# Refining a nanobody against molybdopterin synthase sulfur carrier subunit

The target is the molybdopterin synthase sulfur carrier subunit: MQQSIQIKIESFGAIEKLLPQNLSIVCPANILVKDVLDQIVTLHPECTQAMEKCACAIEDNVITRQSALNQPCTLVLLSPVAGG

The starting nanobody, numbered sequentially along its chain: EVQLLESGGGEVQPGGSLRLSCAASGFTSSNSRSSWYRQAPGKQREWVSTIRVLDYTKYAESVKGRFTISRDNAKNTLYLQMSSLRAEDTAVYYCAKSDGSNESARSEAGYDYWGQGTLVTVKP

Computed backbone of the complex, before any changes:
């Protein structure tokens, strides 16, 4: 059985206003980033359009939505703002 | 050895502007999570602003719209452009840089290097 891990969410850009400051998701280990994002959208549907445009990072490393998360971490959402 | 040196502080009238600089020396990643903090007399040090990979930025509510964080990776320098300054902005301003920890941008524990600070005084 997979272990549960806690993923903290930190957001930057347009999506920041649409999510709580201390958002975290408890999920199985080896979850794909895309599945974490889907859970966030389910909890906060108002972020759907901004989420479609986000890049994702762990610390200083941009990662893809197909990346797996295997341990507790902070997932950084980088949402573009207009013009930028 | 990594060192951070703030400059650009001074005395300014209310409504004025200042630009703070934080020169980094040694080996640091140009993409490292970087922040400005400030400490007013008799208060705890507080987070002001963060810049992250791809130059995404975040601001404390008290400075949003008045302060702009930026950096010049070729010069390895972090900036804080401050405008519409108020008396409550009087503080020692510190820059901080991460060495790759996976911590929240607002947590002081997530920064490995700190400058010694530069004083900003907004006159009454």
């Amino acid at each position: 059985m997979q272990q549960s891990i806690q993923i903290k969410i930190e957001s930057f850009g347009a999506i920041e206003k649409l999510l709580p400051q201390n958002l975290s998701i408890v999920c199985p280990a080896n979850i794909l980033v895309k599945d974490v994002l889907d859970q966030i959208v389910t909890l906060h549907p108002e972020c759907t359009q901004a989420m479609e445009k986000c890049a994702c990072a762990i610390e200083d490393n941009v990662i893809t939505r197909q990346s797996a998360l295997n341990q507790p971490c902070t997932l950084v959402l980088l949402s573009p703002v207009a013009g930028g | 050895e990594v060192q951070l040196l703030e400059s650009g502080g001074g005395e300014v009238q209310p409504g004025g502007s200042l630009r703070l600089s934080c020169a980094a020396s040694g080996f640091t990643s140009s993409n490292s999570r970087s922040s400005w903090y400030r400490q007013a007399p008799g208060k705890q040090r507080e987070w002001v602003s963060t810049i992250r990979v791809l130059d995404y930025t975040k601001y404390a509510e008290s400075v949003k719209g008045r302060f702009t964080i930026s950096r010049d990776n070729a010069k390895n320098t972090l900036y804080l452009q401050m405008s519409s300054l108020r008396a409550e902005d009087t503080a020692v301003y510190y820059c901080a840089k991460s060495d790759g920890s996976n911590e929240s941008a607002r947590s002081e524990a997530g920064y490995d290097y700190w400058g010694q600070g530069t004083l900003v005084t907004v006159k009454p």

All structures and effects on binding described here are computed predictions, not measurements.

## 1. Positions 54 and 102

The first candidate changes the nanobody's leucine 54 to phenylalanine in CDR2 and asparagine 102 to isoleucine in CDR3. It scores below the starting design, which remains the reference, the best design so far and the basis for each new candidate. Neither can be placed reliably on the target, so contacts offer no explanation.

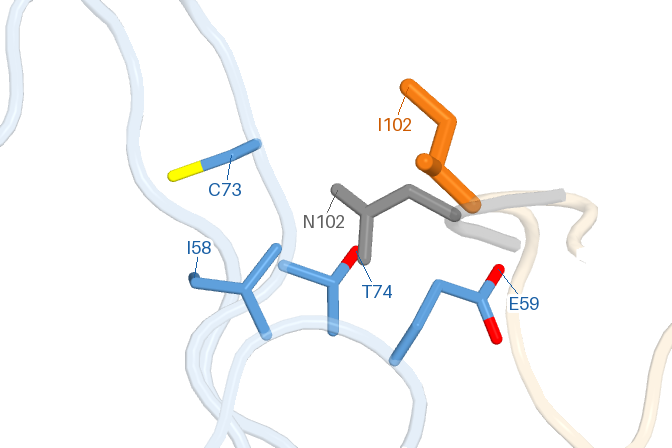
Asparagine 102 to isoleucine, with the old side chain gray, the new one orange, and target Ile58, Glu59, Cys73 and Thr74 blue. Throughout, dashed lines are the polar contacts of just the one model drawn; only those that persist from model to model count as bonds in the text.

## 2. Position 54

Changing leucine 54 to isoleucine puts the candidate below the reference. The side chain stays hydrophobic but branches closer to the backbone. With the binding geometry still uncertain, the cause is unknown, and Leu54 stays.

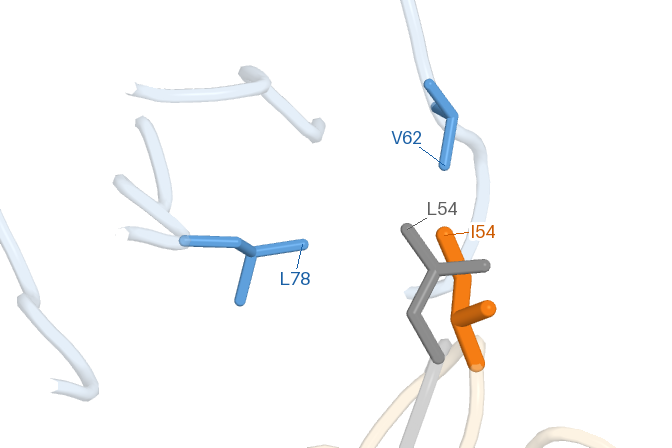
Leucine 54 to isoleucine, beside target Val62 and Leu78.

## 3. Position 104

With serine 104 changed to glutamate in CDR3, the candidate scores above the reference and takes its place. The nanobody now has a credible modelled position, in which Glu104 grazes target Lys8, Glu10 and Thr74. Attraction to the lysine might help, but such light contacts, one with another acid, explain little.

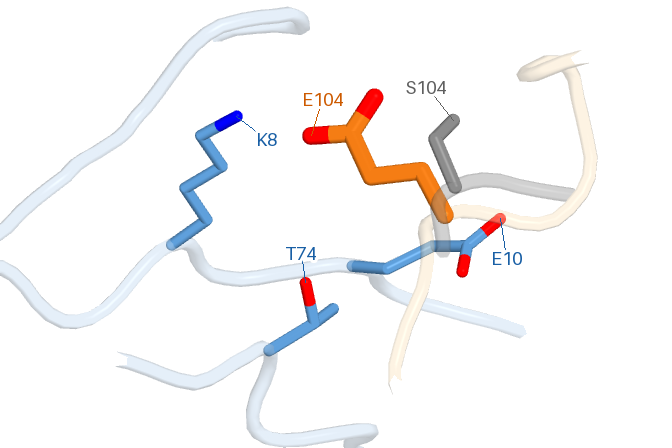
Serine 104 to glutamate, near target Lys8, Glu10 and Thr74.

## 4. Position 53

The CDR2 replacement valine 53 to arginine scores below the reference and is dropped. Val53 rests against target Asp60 and Val62, whereas the arginine version has no dependable placement. A positive charge might seem suited to the aspartate, but this spot probably prefers a compact side chain.

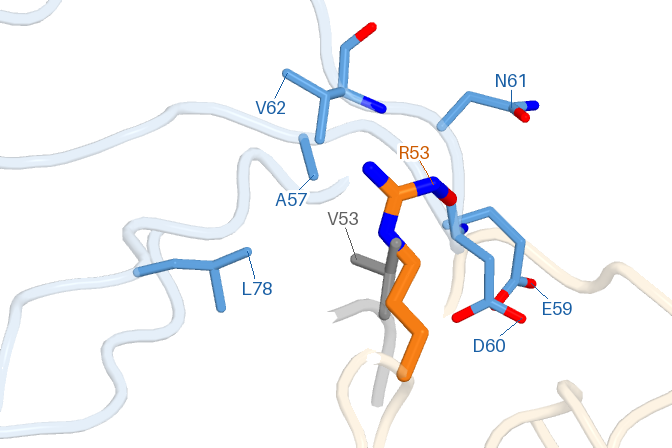
Valine 53 to arginine, among target residues including Glu59, Asp60 and Val62.

## 5. Position 104

Changing glutamate 104 to proline leaves the candidate about level with the reference, so Glu104 stays. Proline sits more closely against target Lys8 and Thr74, and the backbone of nanobody Asn102 gains a hydrogen bond to that threonine. Meanwhile, nanobody Arg33 loses its salt bridge with target Glu59, which may cancel the gains.

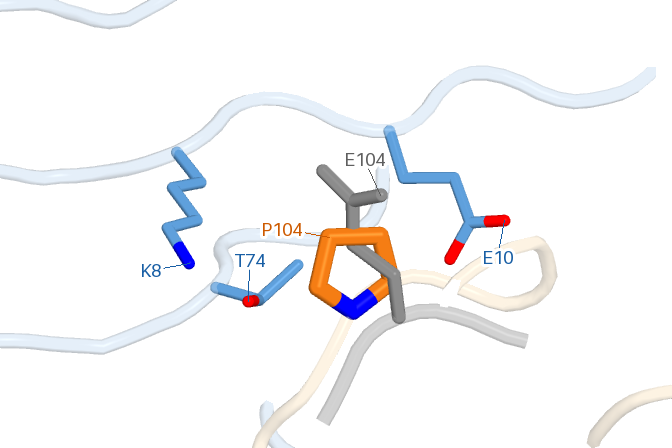
Glutamate 104 to proline, beside target Lys8, Glu10 and Thr74.

## 6. Position 52

In CDR2, arginine 52 to serine scores far below the reference and is discarded. Arg52 forms salt bridges with target Glu10 and Glu59, hydrogen bonds to the latter's backbone, and lies against target Phe12 and Val76. With serine, the complex is no longer predicted with confidence. Charge and bulk disappear together, so either loss could be responsible.

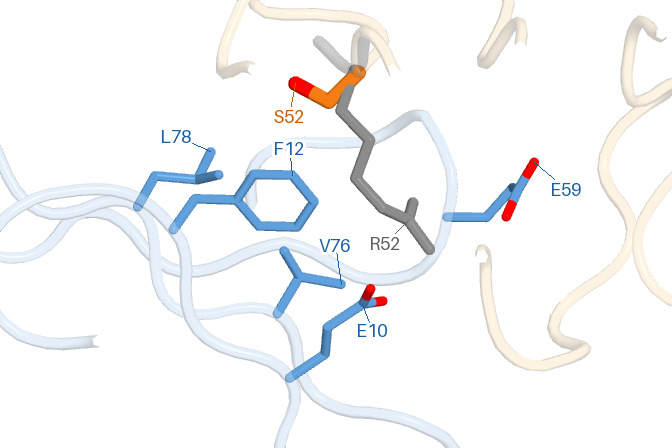
Arginine 52 to serine, overlaid on the earlier design's pose, with target Glu10, Phe12, Glu59 and Val76.

## 7. Position 52

A candidate changing arginine 52 to histidine roughly ties with the reference and is not adopted. Of the arginine's contacts, His52 keeps only target Phe12. The backbones of nanobody Gly100 and Asn102 gain hydrogen bonds to target Asp60 and Thr74, respectively, while Asn102 loses its earlier contacts with that threonine and nanobody Arg33 loses its bridge to target Glu59.

Histidine is mostly uncharged, so the contrast with serine suggests that reaching the phenylalanine matters more than charge.

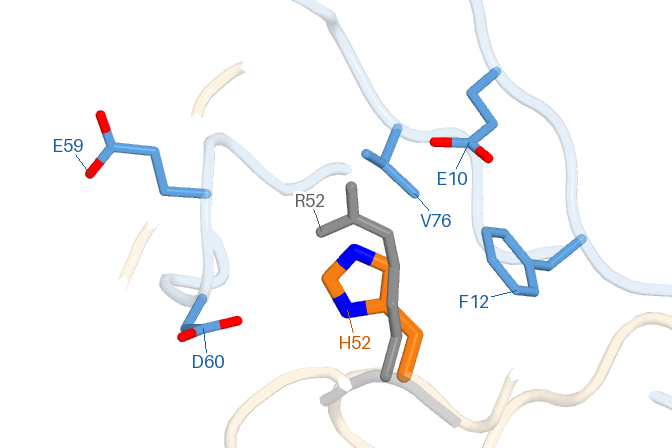
Arginine 52 to histidine, with target Glu10, Phe12, Glu59, Asp60 and Val76.

## 8. Positions 56, 102 and 105

This candidate combines tyrosine 56 to isoleucine in CDR2 with asparagine 102 to tyrosine and alanine 105 to arginine in CDR3. It scores far below the reference, and none of the replacements is kept.

In the reference, Tyr56 covers target Phe12, Leu78 and Ser79. Asn102 lies against target Cys73 and Thr74, hydrogen bonding to the latter's backbone, and the Ala105 backbone bonds to target Glu10. The candidate has no reliable placement, and the blame cannot be divided among these sites.

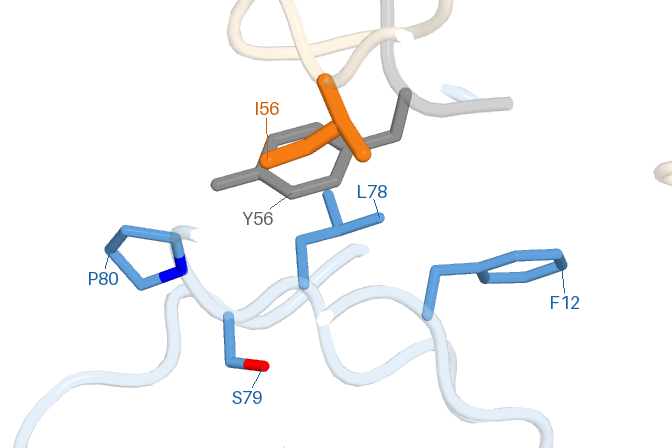
Tyrosine 56 to isoleucine, beside target Phe12, Leu78, Ser79 and Pro80.

## 9. Positions 34 and 112

Together, serine 34 to leucine in CDR1 and aspartate 112 to serine in CDR3 score above the reference, and both carry forward. Neither position touches the target consistently, before or after, although the backbone of nanobody Asn102 gains a hydrogen bond to target Thr74. An indirect effect on loop shape is plausible, from either replacement or both.

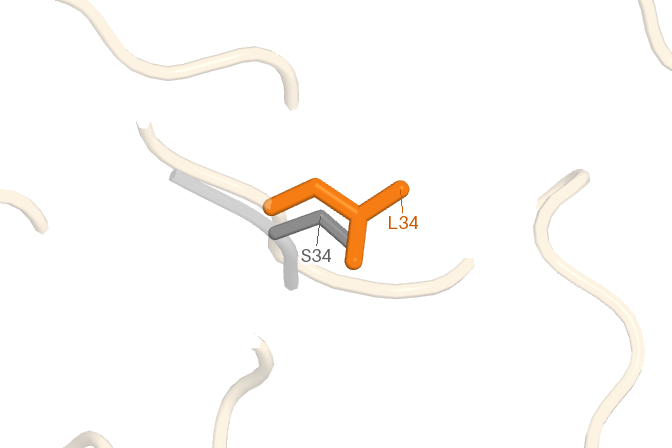
Serine 34 to leucine, with no target residue near enough to draw.

## 10. Positions 58 and 98

Pairing lysine 58 to asparagine in CDR2 with serine 98 to glycine in CDR3 takes the candidate below the reference, which stands. Asn58 still meets target Phe12 and hydrogen bonds to target Glu16, but lacks the lysine's salt bridge to target Glu10 and its bond to the backbone of target Ser11. Gly98 gives up a hydrogen bond to target Glu59.

Elsewhere, nanobody Val53 gains packing against target Val62 and nanobody Arg106 pairs with target Glu16, while nanobody Asp99 approaches the like-charged target Glu59. The lost bonds and this repulsion may outweigh the gains.

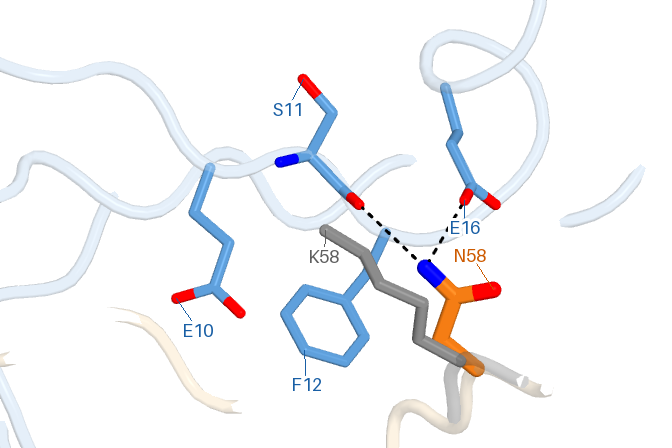
Lysine 58 to asparagine, with target Glu10, Ser11, Phe12 and Glu16.

## 11. Position 52

Arginine 52 to isoleucine scores about even with the reference, so arginine stays. Ile52 forms no salt bridges but settles against target Phe12 and Leu78, again suggesting that sufficient bulk can stand in for charge.

Nearby, nanobody Arg33 switches its salt bridge from target Glu59 to Glu10, and nanobody Lys58 gains one with target Glu16. Nanobody Ser98 and Asn102 lose hydrogen bonds to target Glu59 and Thr74, respectively.

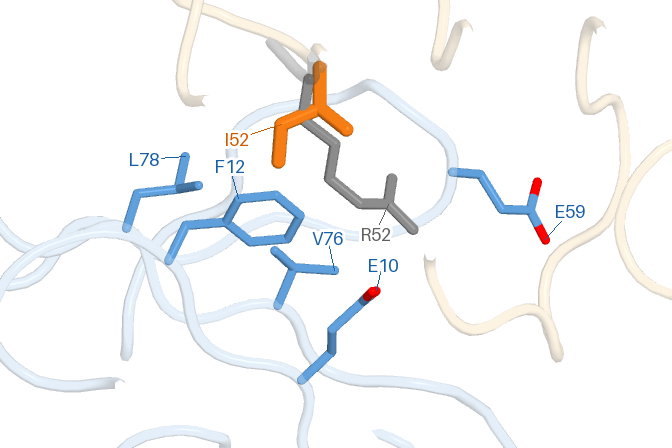
Arginine 52 to isoleucine, with target Glu10, Phe12, Glu59, Val76 and Leu78.

## 12. Position 29

Changing serine 29 to phenylalanine in CDR1 lifts the candidate above the reference, and Phe29 is kept. Neither side chain makes lasting contact with the target, so the interface does not explain the gain.

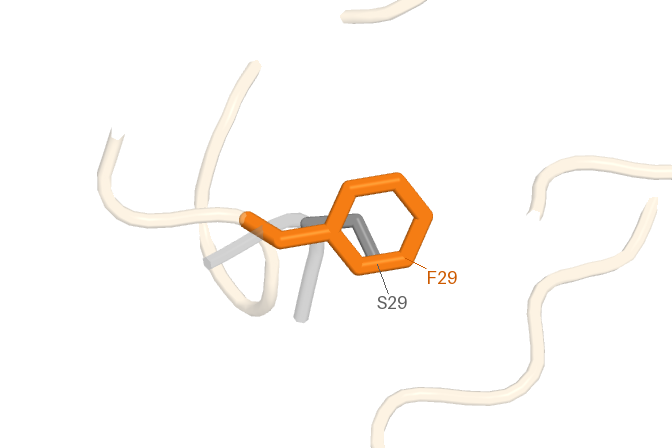
Serine 29 to phenylalanine, with no target residue close enough to show.

## 13. Positions 52 and 105

Combining arginine 52 to isoleucine with alanine 105 to valine scores on a par with the reference, and neither is adopted here. Ile52 retains only the contact with target Phe12. Val105 preserves the backbone hydrogen bond to target Glu10 and adds packing against target Glu10 and Phe12.

Nanobody Leu54 and Tyr56 gain contacts with target Leu78, while nanobody Arg33, Tyr56 and Asn102 lose contacts with target Asp60, Pro80 and Thr74, respectively. The exchanges appear to balance.

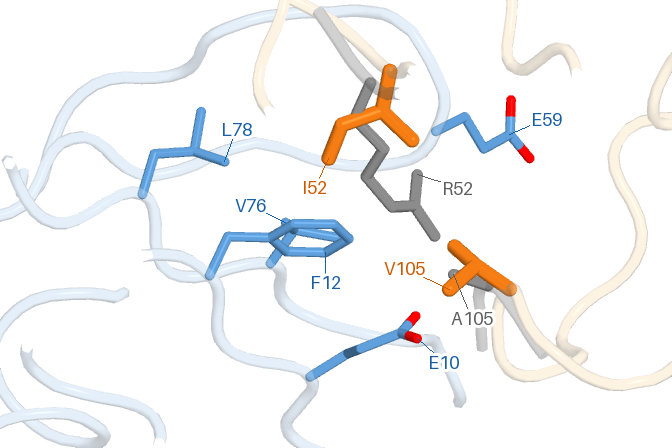
Arginine 52 to isoleucine and alanine 105 to valine, near target Glu10, Phe12 and Leu78.

## 14. Positions 102 and 104

With asparagine 102 changed to threonine and glutamate 104 to proline, the candidate scores below the reference and is set aside. Thr102 still meets target Cys73 and bonds to target Thr74 through its backbone, but loses the asparagine's side-chain hydrogen bond and packing there. Pro104 leans on target Lys8, whereas Glu104 lies against target Glu10.

Other contacts appear, including a salt bridge from nanobody Glu103 to target Lys8, while nanobody Tyr56 leaves target Pro80. Since proline alone is neutral in candidate 5, threonine is the likelier cause, though the backgrounds differ.

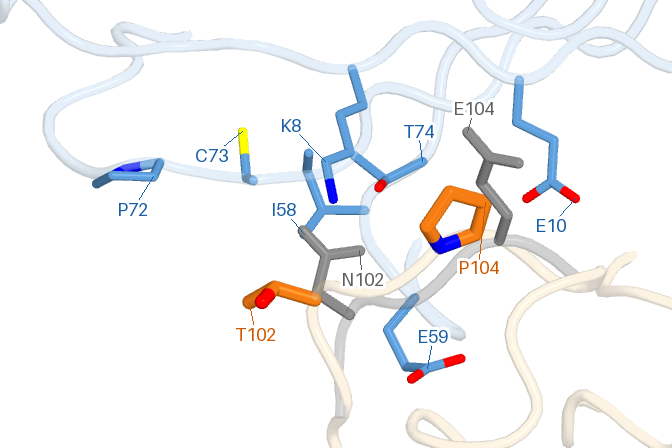
Asparagine 102 to threonine and glutamate 104 to proline, with target Lys8, Glu10, Cys73 and Thr74.

## 15. Positions 32 and 106

Serine 32 to asparagine in CDR1, together with arginine 106 to lysine in CDR3, scores below the reference, so both are dropped. Asn32 turns a glancing contact with target Asp60 into a hydrogen bond. Lys106, like the arginine, only brushes target Glu10 and Gln21. These contacts do not account for the decline.

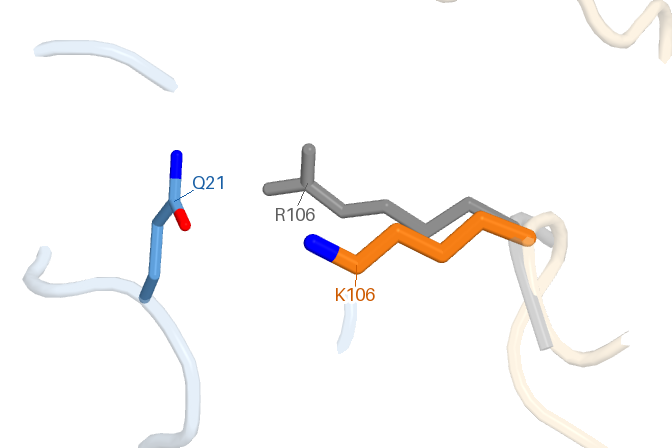
Arginine 106 to lysine, near target Gln21.

## 16. Positions 52, 99 and 105

This candidate joins arginine 52 to isoleucine, aspartate 99 to glycine and alanine 105 to valine. It scores above the reference, and all three are kept. Ile52 and Val105 again meet target Phe12, with Val105 also engaging target Glu10. Nanobody Tyr56 trades contact with target Pro80 for a hydrogen bond to the backbone of target Ser79, and nanobody Asn102 loses packing against target Thr74.

Only Gly99 in CDR3 separates this design from candidate 13, so it tips the balance in this combination, despite making no persistent target contact. It may let the loop bend differently, or help by removing negative charge facing an acidic surface.

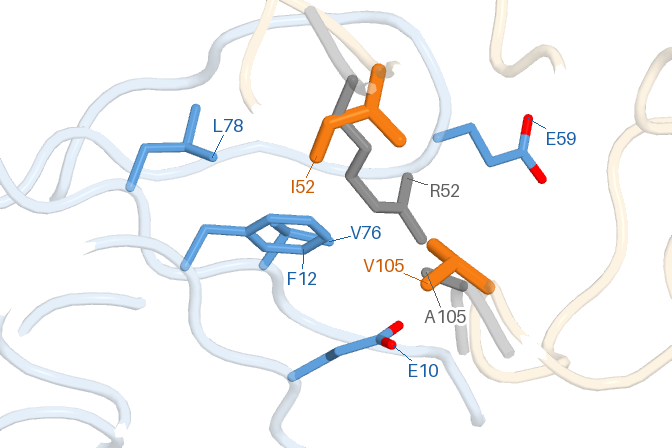
Arginine 52 to isoleucine and alanine 105 to valine, with target Glu10, Phe12, Glu59, Val76 and Leu78.

## The resulting design and the target's preferences

Candidate 16 is the best overall and scores far above the start, with an interface predicted at moderate confidence. It carries Phe29, Leu34, Ile52, Gly99, Glu104, Val105 and Ser112.

Its sequence is: EVQLLESGGGEVQPGGSLRLSCAASGFTFSNSRLSWYRQAPGKQREWVSTIIVLDYTKYAESVKGRFTISRDNAKNTLYLQMSSLRAEDTAVYYCAKSGGSNEEVRSEAGYSYWGQGTLVTVKP

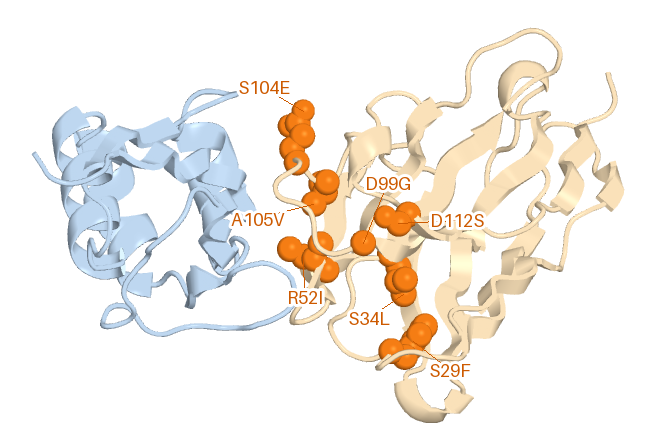
The whole final complex, with the target pale blue, the nanobody pale orange, and side chains that differ from the start as orange spheres.

The predictions favor a nanobody that surrounds target Phe12, using a side chain of some bulk at 52, tyrosine at 56, lysine at 58 and a small hydrophobic residue at 105. Lys58 also supplies positive charge for target Glu10 and Glu16. Alongside, they favor the aliphatic Val53 and Leu54 against target Asp60 and Val62, and Asn102 for hydrogen bonding to target Thr74. The evidence for positions 56, 58, 102 and 105 comes only from combined replacements.

At nanobody position 104, glutamate is preferred to serine despite lying near target Glu10, and proline does about as well. Positions without direct contact, such as 29 and 99, also affect predicted binding. The predictions argue against serine at 52, arginine at 53 and isoleucine at 54, and against combinations that sacrifice Tyr56, Lys58 or Asn102.